Engineer: The site on our target, a single-stranded nucleic acid binding R3H domain protein from the Parcubacteria group, mixes greasy helical surface with charged side chains. How does a minibinder cover the former while accommodating the latter?

The target is: MGKLDEVKNIVNEFWKRAGILDFEIKAVEAATDGSLNIGIFIRDASLYIGEEGRNIKDFETILRLVIKKQIGDVFTVHLDINNYREFKNEALRELAKKAARRARFYKQPVALEAMSAYERRIIHTELAVHPDIKTESTGEGNNRRVVVKYIS

The starting binder is: DDDDAERARKPTQIALKFIEFAMDFFADDDDERRRRRRDDDDDDDDDDRTTTTTTTRDDIEFLRKLFNIGRRFIRRARSIYSQ

Here is the predicted structure of the unmutated complex.
């Protein structure tokens, strides 16, 4: 049985055990690094996403722990619910573009708010195509953030 | 409204069910051990040395993470009700 099918079974049992029967699962293995992207499509998704995504983050952690125990620690799992991550990622891309415009206009570094490593990677990736913009992660732990710099 | 209160409790109820499901994997063979405890009453089987539920450092850390997640959801539910 392939790892994708095993993960889909685990996810299916998660939601069924919670009494949620009306949902769809879409799972895709990423060609770049072999990670699994699991999408759940359900009614009332906001309850499972939670304020600022704190519920979906915790559900992802629980899912990762079960998968590591049952299948092993050979790949990374990403959980999404009703495309919440895609909406959040797009907002981060817009934030990055605004920071780059500011850095160009004022010729000064622009520091963004502290955010997770995943969120910082979205910023770095979005701005990597601009040769006149450099991005750096600075700070430690929960204070780690991206600084956007204009390079003349 | 009763529908609003139920909806506010649902993420916590689901999280606790997920944690319970996850705990079953770390508690390996609880039902199996209980079912066969009379058959294996003699402790001369090698299970004594290997213990049927071997908890590693990684397992302890994962159980601690599950506990902390459960506490977070309980706090979230209490915050909603205290409002």
């Amino acid at each position: 049985m392939g790892k994708l099918d095993e993960v889909k079974n685990i996810v299916n049992e998660f939601w069924k055990r919670a009494g949620i029967l009306d949902f769809e699962i879409k799972a895709v293995e990423a060609a770049t690094d072999g990670s699994l992207n699991i999408g759940i499509f359900i009614r009332d998704a906001s309850l499972y996403i939670g304020e600022e995504g704190r519920n979906i983050k915790d559900f992802e952690t629980i899912l990762r722990l079960v998968i590591k125990k049952q299948i092993g620690d050979v790949f990374t799992v990403h959980l999404d619910i009703n495309n919440y991550r895609e909406f959040k990622n797009e907002a981060l891309r817009e934030l990055a573009k605004k920071a780059a415009r500011r850095a160009r206009f004022y010729k000064q570094p622009v520091a963004l708010e502290a955010m997770s490593a995943y969120e910082r990677r979205i910023i770095h990736t979005e701005l990597a195509v601009h040769p006149d913009i450099k991005t750096e992660s600075t700070g430690e732990g929960n204070n780690r953030r991206v600084v956007v710099k204009y390079i003349s | 409204d009763d529908d609003d209160a139920e909806r506010a409790r649902k993420p916590t109820q689901i999280a606790l069910k997920f944690i319970e499901f996850a705990m079953d994997f770390f508690a390996d063979d609880d039902d199996e051990r209980r079912r066969r405890r009379r058959d294996d009453d003699d402790d001369d089987d090698d299970d004594d040395r290997t213990t049927t539920t071997t908890t590693t450092r990684d397992d302890i850390e994962f159980l601690r993470k599950l506990f902390n997640i459960g506490r977070r959801f309980i706090r979230r539910a209490r915050s909603i009700y205290s409002q």

Analyst: The structures here are predicted, and every verdict on binding is computed from them rather than measured. The binder starts with two helices against the site. The first brings Ile14, Phe18 and Phe21, and the second brings Leu66, Ile69 and Phe73. Each trial is compared with the running best, initially this design.

Engineer: What does F73W do in the second helix?

Analyst: It is predicted to destabilize the complex severely. The binder's Phe73 lies against target Asn55, Asp58 and Phe59, while with tryptophan the binder has no reliable placement. The larger ring may not fit there.

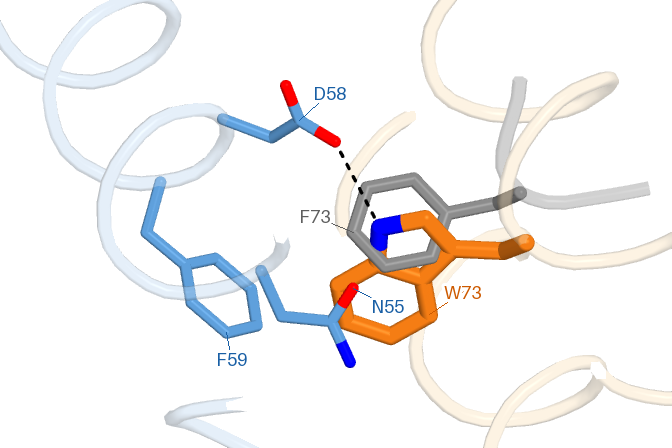
F73W beside target Asn55, Asp58 and Phe59, with the old side chain gray, the new one orange and target residues blue. Here and below, any dashes link polar atoms that lie close in one sampled model; a bond that most other predictions lack is treated as absent in the text.

Engineer: And F25W, in the first helix?

Analyst: Predicted stability is essentially unchanged. Tryptophan keeps the phenylalanine's contacts with target Val66 and Gln70 and also reaches Ile10. However, binder Arg33 comes near the like-charged target Lys69, and binder Phe62 loses target Lys68, which may offset the gain.

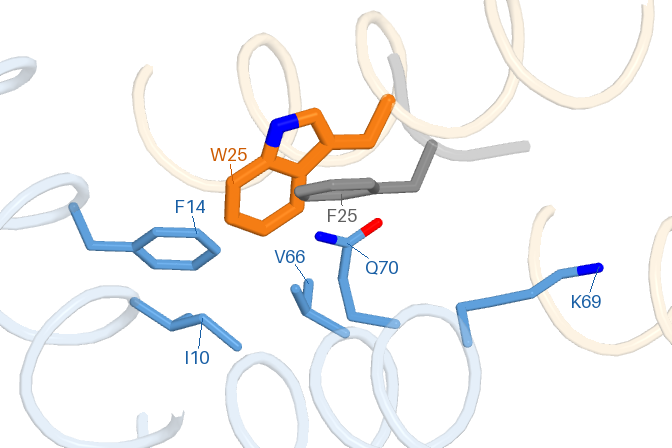
F25W with target Ile10, Phe14, Val66, Lys69 and Gln70.

Engineer: What about F21Y/F73L?

Analyst: The pair is predicted to destabilize the complex greatly. Binder Phe21 originally meets target Glu13, Phe14 and Arg17. Adding a hydroxyl there while removing the ring at binder position 73 leaves the docking uncertain, and either change could be responsible.

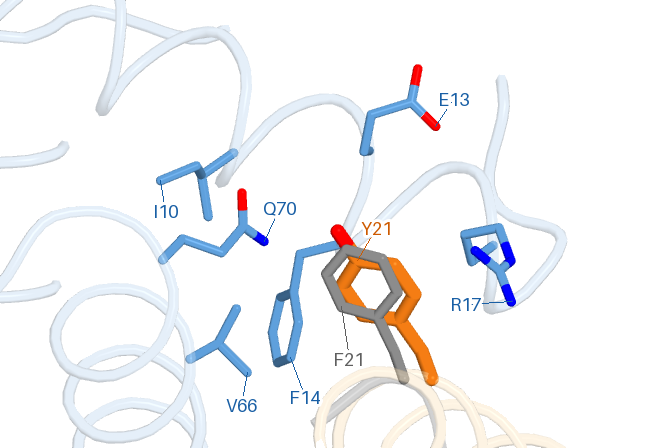
F21Y with nearby target residues, including Glu13, Phe14 and Arg17.

Engineer: How does I69E/F73S fare?

Analyst: A large destabilization is predicted. Binder Ile69 covers target Asp58, Thr61 and Ile62, so glutamate would bring negative charge near an aspartate, while serine gives up Phe73's broad nonpolar face. Both plausibly contribute, but no dependable arrangement emerges to inspect.

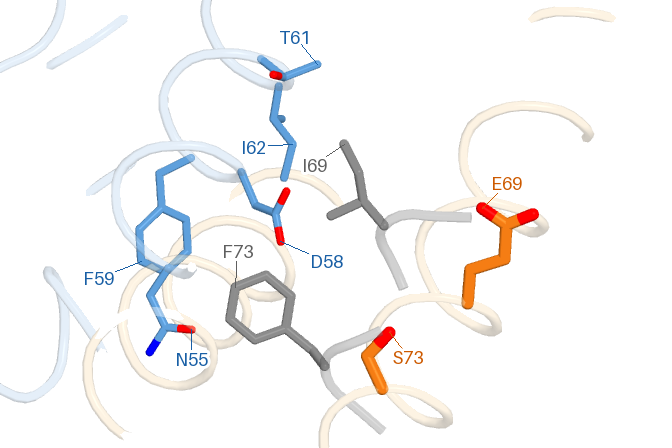
I69E/F73S laid onto the earlier pose, with target Asn55, Asp58, Phe59, Thr61 and Ile62.

Engineer: What happens with A15D/F18M?

Analyst: This is also predicted to destabilize the complex heavily, leaving its geometry unresolved. Binder Ala15 touches target Phe59, and binder Phe18 sits among target Phe14, Trp15, Phe59 and Ile62. Burying a carboxylate could be costly, as could losing the ring, and this trial cannot separate them.

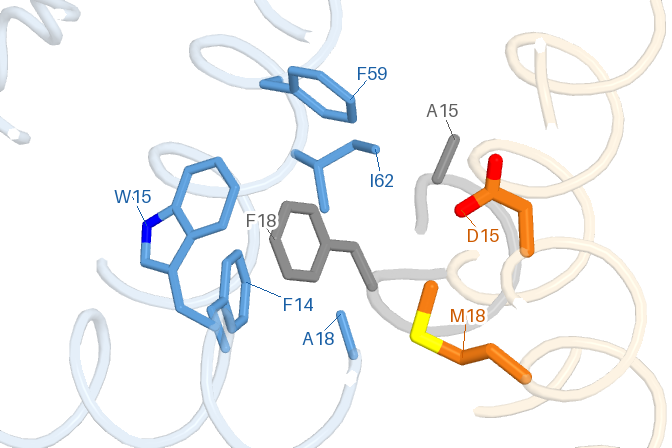
A15D/F18M laid onto the earlier pose, with target Phe14, Trp15, Phe59 and Ile62.

Engineer: And F18W/F73R?

Analyst: Together they are predicted to destabilize the complex sharply, and the binder finds no convincing position. Both original rings touch target Phe59. One change adds bulk and the other adds charge beside that hydrophobic residue, so either might disrupt the fit.

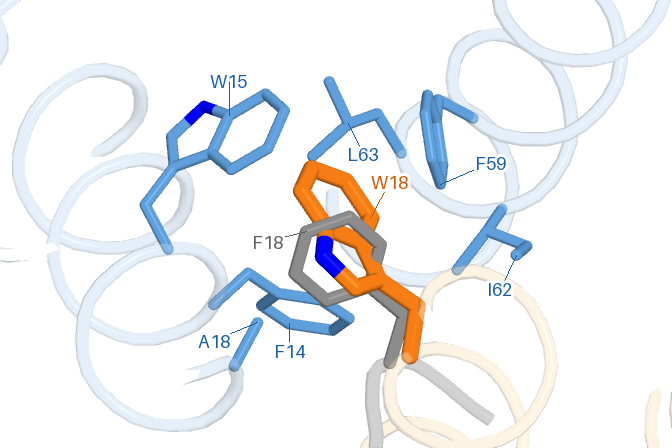
F18W among target Phe14, Trp15, Phe59, Ile62 and Leu63.

Engineer: What does F21M do?

Analyst: It is predicted to stabilize the complex, and it becomes the running best. Methionine keeps target Phe14 and Arg17 and trades Glu13 for Ala18. The binder also shifts, forming salt bridges from its Lys10 to target Asp44 and from its Asp58 to target Lys68. Its Asp58 also meets target Leu65, while its Ile14 loses target Ala18 and Phe59, and its Ala15 loses that same phenylalanine. A flexible side chain may allow a seating that the rigid ring does not.

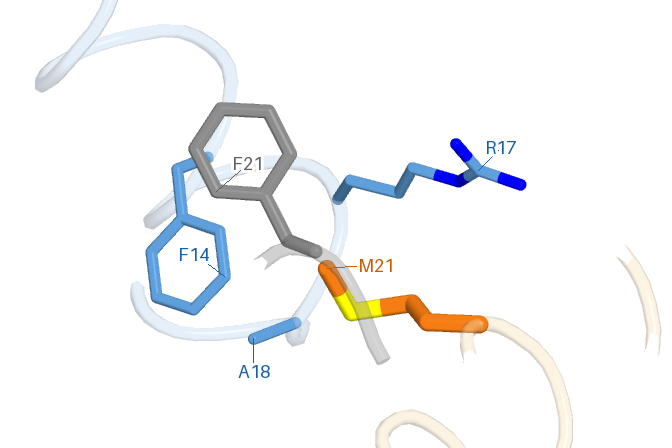
F21M with target Phe14, Arg17 and Ala18, the old binder laid onto the new pose.

Engineer: On that background, what about D4N/I69L?

Analyst: The pair is predicted to stabilize the complex further, so both changes carry forward. Binder position 4 has no lasting target contact before or after. In the shifted pose, binder Ile69 touches target Asp58 and Phe59, and leucine adds Asn55. Branching farther from the backbone may suit this surface, though neither change is tested alone.

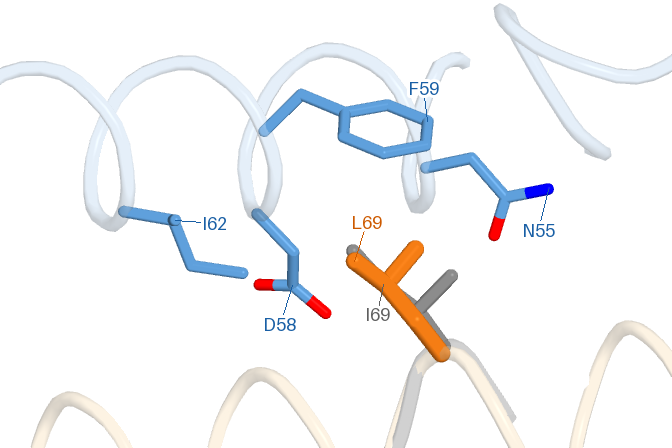
I69L with target Asn55, Asp58, Phe59 and Ile62.

Engineer: How about D44K/T54Q?

Analyst: The modelled complex is about as stable as before. Binder position 44 is in a loop with no persistent target contact, and position 54, in the second helix, only grazes target Lys68 with either side chain. That probably explains why even a charge reversal matters so little.

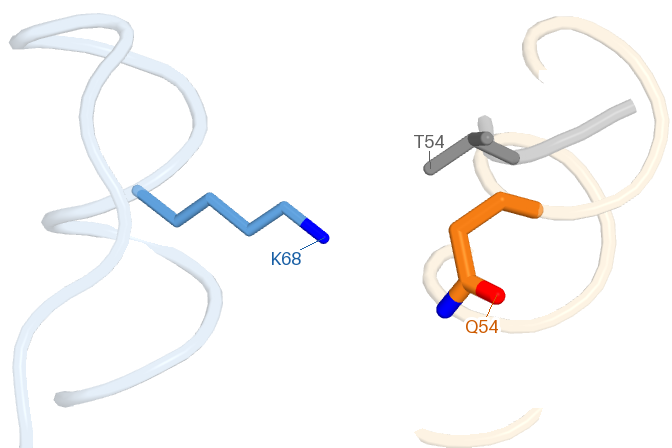
T54Q near target Lys68.

Engineer: What does L69A do?

Analyst: It is predicted to destabilize the complex drastically, with no trustworthy docking left. Alanine's methyl group presumably cannot replace leucine's coverage of target Asn55, Asp58 and Phe59. Because this change comes alone, it points directly to the importance of binder position 69.

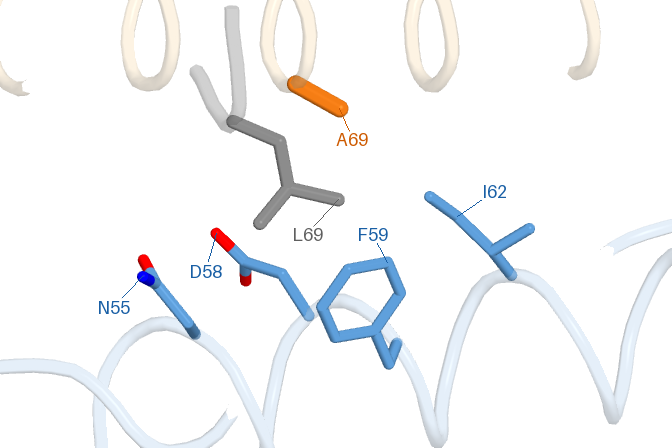
L69A laid onto the earlier pose, with target Asn55, Asp58, Phe59 and Ile62.

Engineer: And Q13S, in the first helix?

Analyst: Predicted stability holds about level. Neither glutamine nor serine engages the target consistently, so shortening this polar side chain appears to cost little.

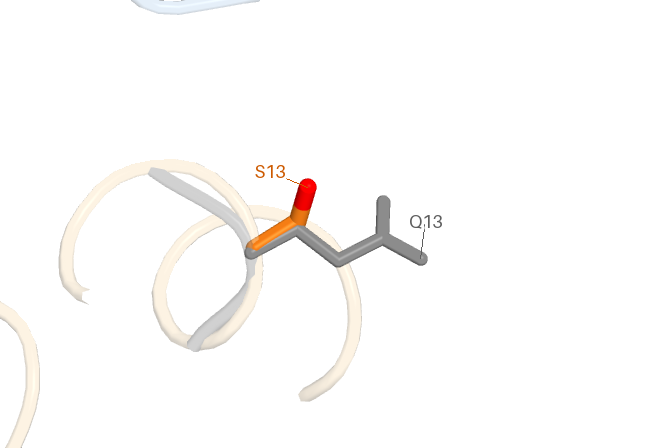
Q13S, with no target residue close enough to be drawn.

Engineer: What about its neighbor, T12S?

Analyst: That is predicted to destabilize the complex greatly. Binder Thr12 has no regular target contact, serine merely brushes target Asp58, and the binder moves. The contacts do not explain so large an effect from removing one methyl group.

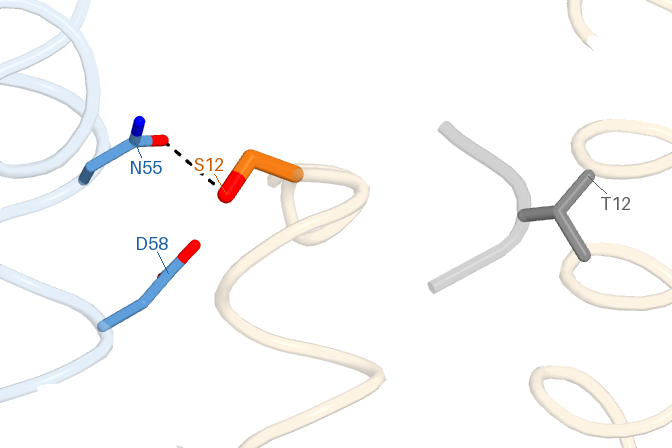
T12S with target Asn55 and Asp58, the old binder laid onto the new pose.

Engineer: How does K17N/T54Q compare?

Analyst: It is predicted to be roughly neutral. Like the binder's Lys17, asparagine rests against target Ala18, and it adds a hydrogen bond to that residue's backbone. Binder Gln54 again just skims target Lys68. The new bond may simply replace one with water.

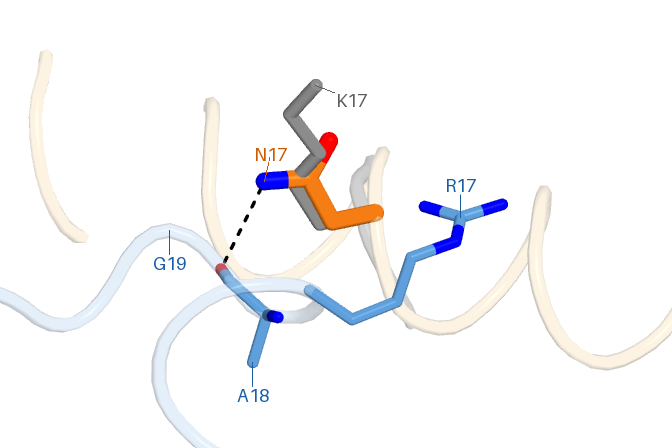
K17N beside target Arg17, Ala18 and Gly19.

Engineer: What about K65P, in the second helix?

Analyst: Proline is predicted to destabilize the complex. It keeps the lysine's contacts with target Asp58, Thr61 and Ile62 but loses the salt bridge to that aspartate. Binder Phe62 gains target Leu65, whereas binder Asp58 and Glu61 lose it, and Glu61 also leaves target Thr61. The missing charge may matter, as may proline's inability to donate a helical hydrogen bond.

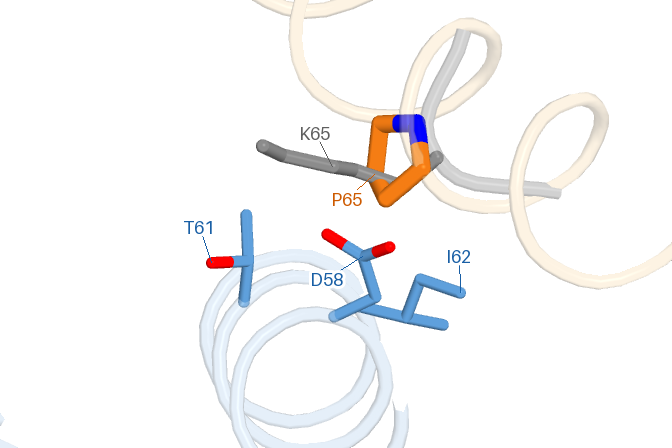
K65P with target Asp58, Thr61 and Ile62.

Engineer: And K17N/I60L?

Analyst: No appreciable change in stability is predicted. Binder Asn17 again bonds to the backbone of target Ala18, while binder position 60 makes no sustained target contact as either isomer. That hydrogen bond brings no evident benefit in either pairing.

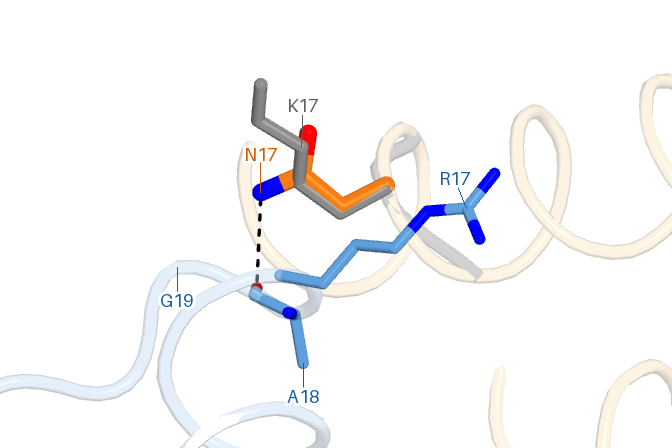
K17N with target Arg17, Ala18 and Gly19.

Engineer: What does F62V do?

Analyst: It leaves predicted stability much the same. The binder's ring touches target Ile62 and Val66, while valine meets Leu65 instead, and binder Leu66 gains target Phe14. The hydrophobic contacts seem able to rearrange around a smaller residue here.

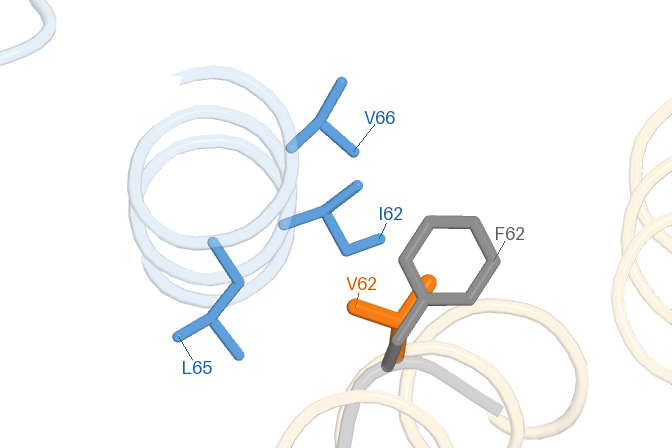
F62V with target Ile62, Leu65 and Val66.

Engineer: How does M21Y/D59F fare?

Analyst: The pair is predicted to destabilize the complex. Tyrosine retains target Phe14 and Arg17 but exchanges Ala18 for Val66. Binder position 59 loses its faint contact with target Lys69, which binder Phe25 now touches. Restoring a ring at binder position 21 may undo methionine's advantage, but the lost aspartate could also contribute.

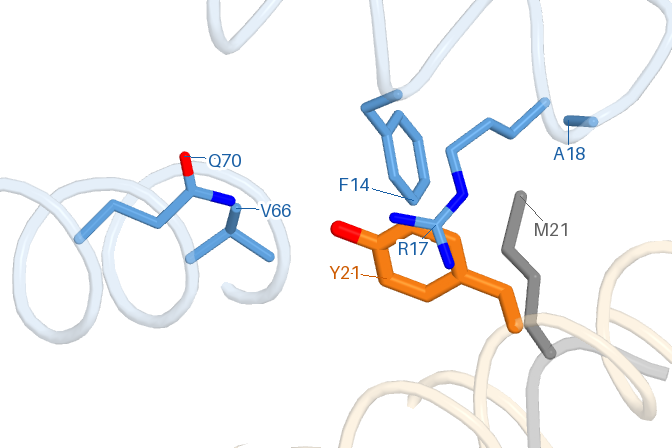
M21Y with target Phe14, Arg17, Ala18, Val66 and Gln70.

Engineer: What about L66F/F73N?

Analyst: A severe destabilization is predicted, and the binder cannot be placed with assurance. Binder Leu66 lies against target Ile62, and in the running best, binder Phe73 meets target Leu47, Tyr48 and Phe59. Crowding at the first position or a small polar group at the second could each explain it.

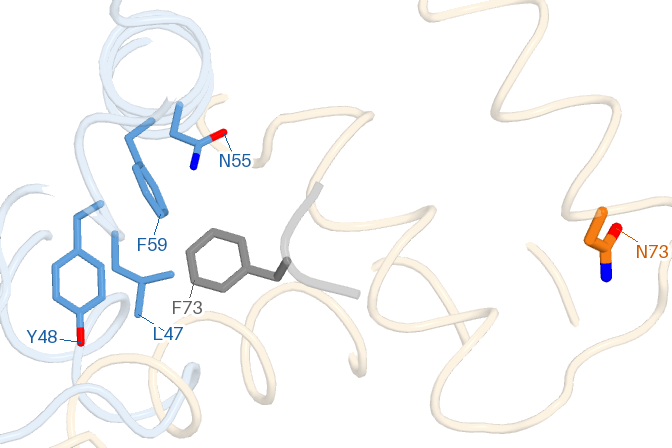
F73N laid onto the earlier pose, with target Leu47, Tyr48, Asn55 and Phe59.

Engineer: And F18Y?

Analyst: This change is predicted to destabilize the complex. Tyrosine keeps the ring's contacts with target Ala18 and Phe59, but binder Phe73 loses target Tyr48. The hydroxyl may be awkward to accommodate in these nonpolar surroundings and may disturb nearby packing.

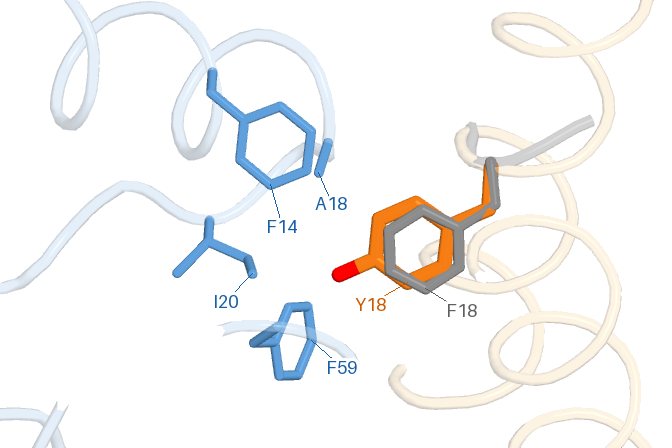
F18Y with target Phe14, Ala18, Ile20 and Phe59.

Engineer: Which design comes out best overall?

Analyst: The one carrying D4N/F21M/I69L, which is predicted to form a much more stable complex than the start, with a confidently modelled interface.

Its sequence is: DDDNAERARKPTQIALKFIEMAMDFFADDDDERRRRRRDDDDDDDDDDRTTTTTTTRDDIEFLRKLFNLGRRFIRRARSIYSQ

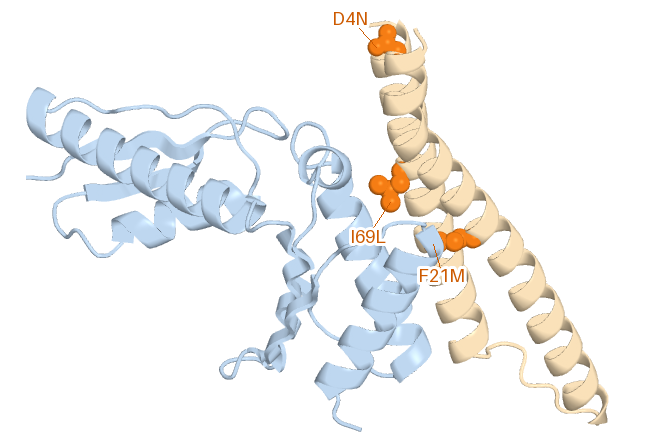
The whole final complex, with the target pale blue, the binder pale orange and the side chains that differ from the start as orange spheres.

Engineer: So what does this target want from a binder?

Analyst: The predictions favor a closely fitted hydrophobic center, with binder Phe18, Leu69 and Phe73 around target Phe59. Flexible Met21 suits target Phe14, Arg17 and Ala18. Binder Ile14 adds packing against target Ile20 and Tyr48, and binder Leu66 against target Ile62, while binder position 62 accepts either phenylalanine or valine.

Complementary charges border that center in the model. Binder Lys10 pairs with target Asp44, binder Asp24 with target Arg17, binder Asp58 with target Lys68, and binder Glu61 with target Arg64. Binder Lys65 and Arg72 both pair with target Asp58.

On the binder, the predictions argue against tyrosine at 18, alanine at 69, tryptophan at 73, proline at 65 and serine at 12. Every variant replacing Phe73 fares far worse, though most carry a second change. They favor preserving the central fit over simply adding bulk or a peripheral hydrogen bond.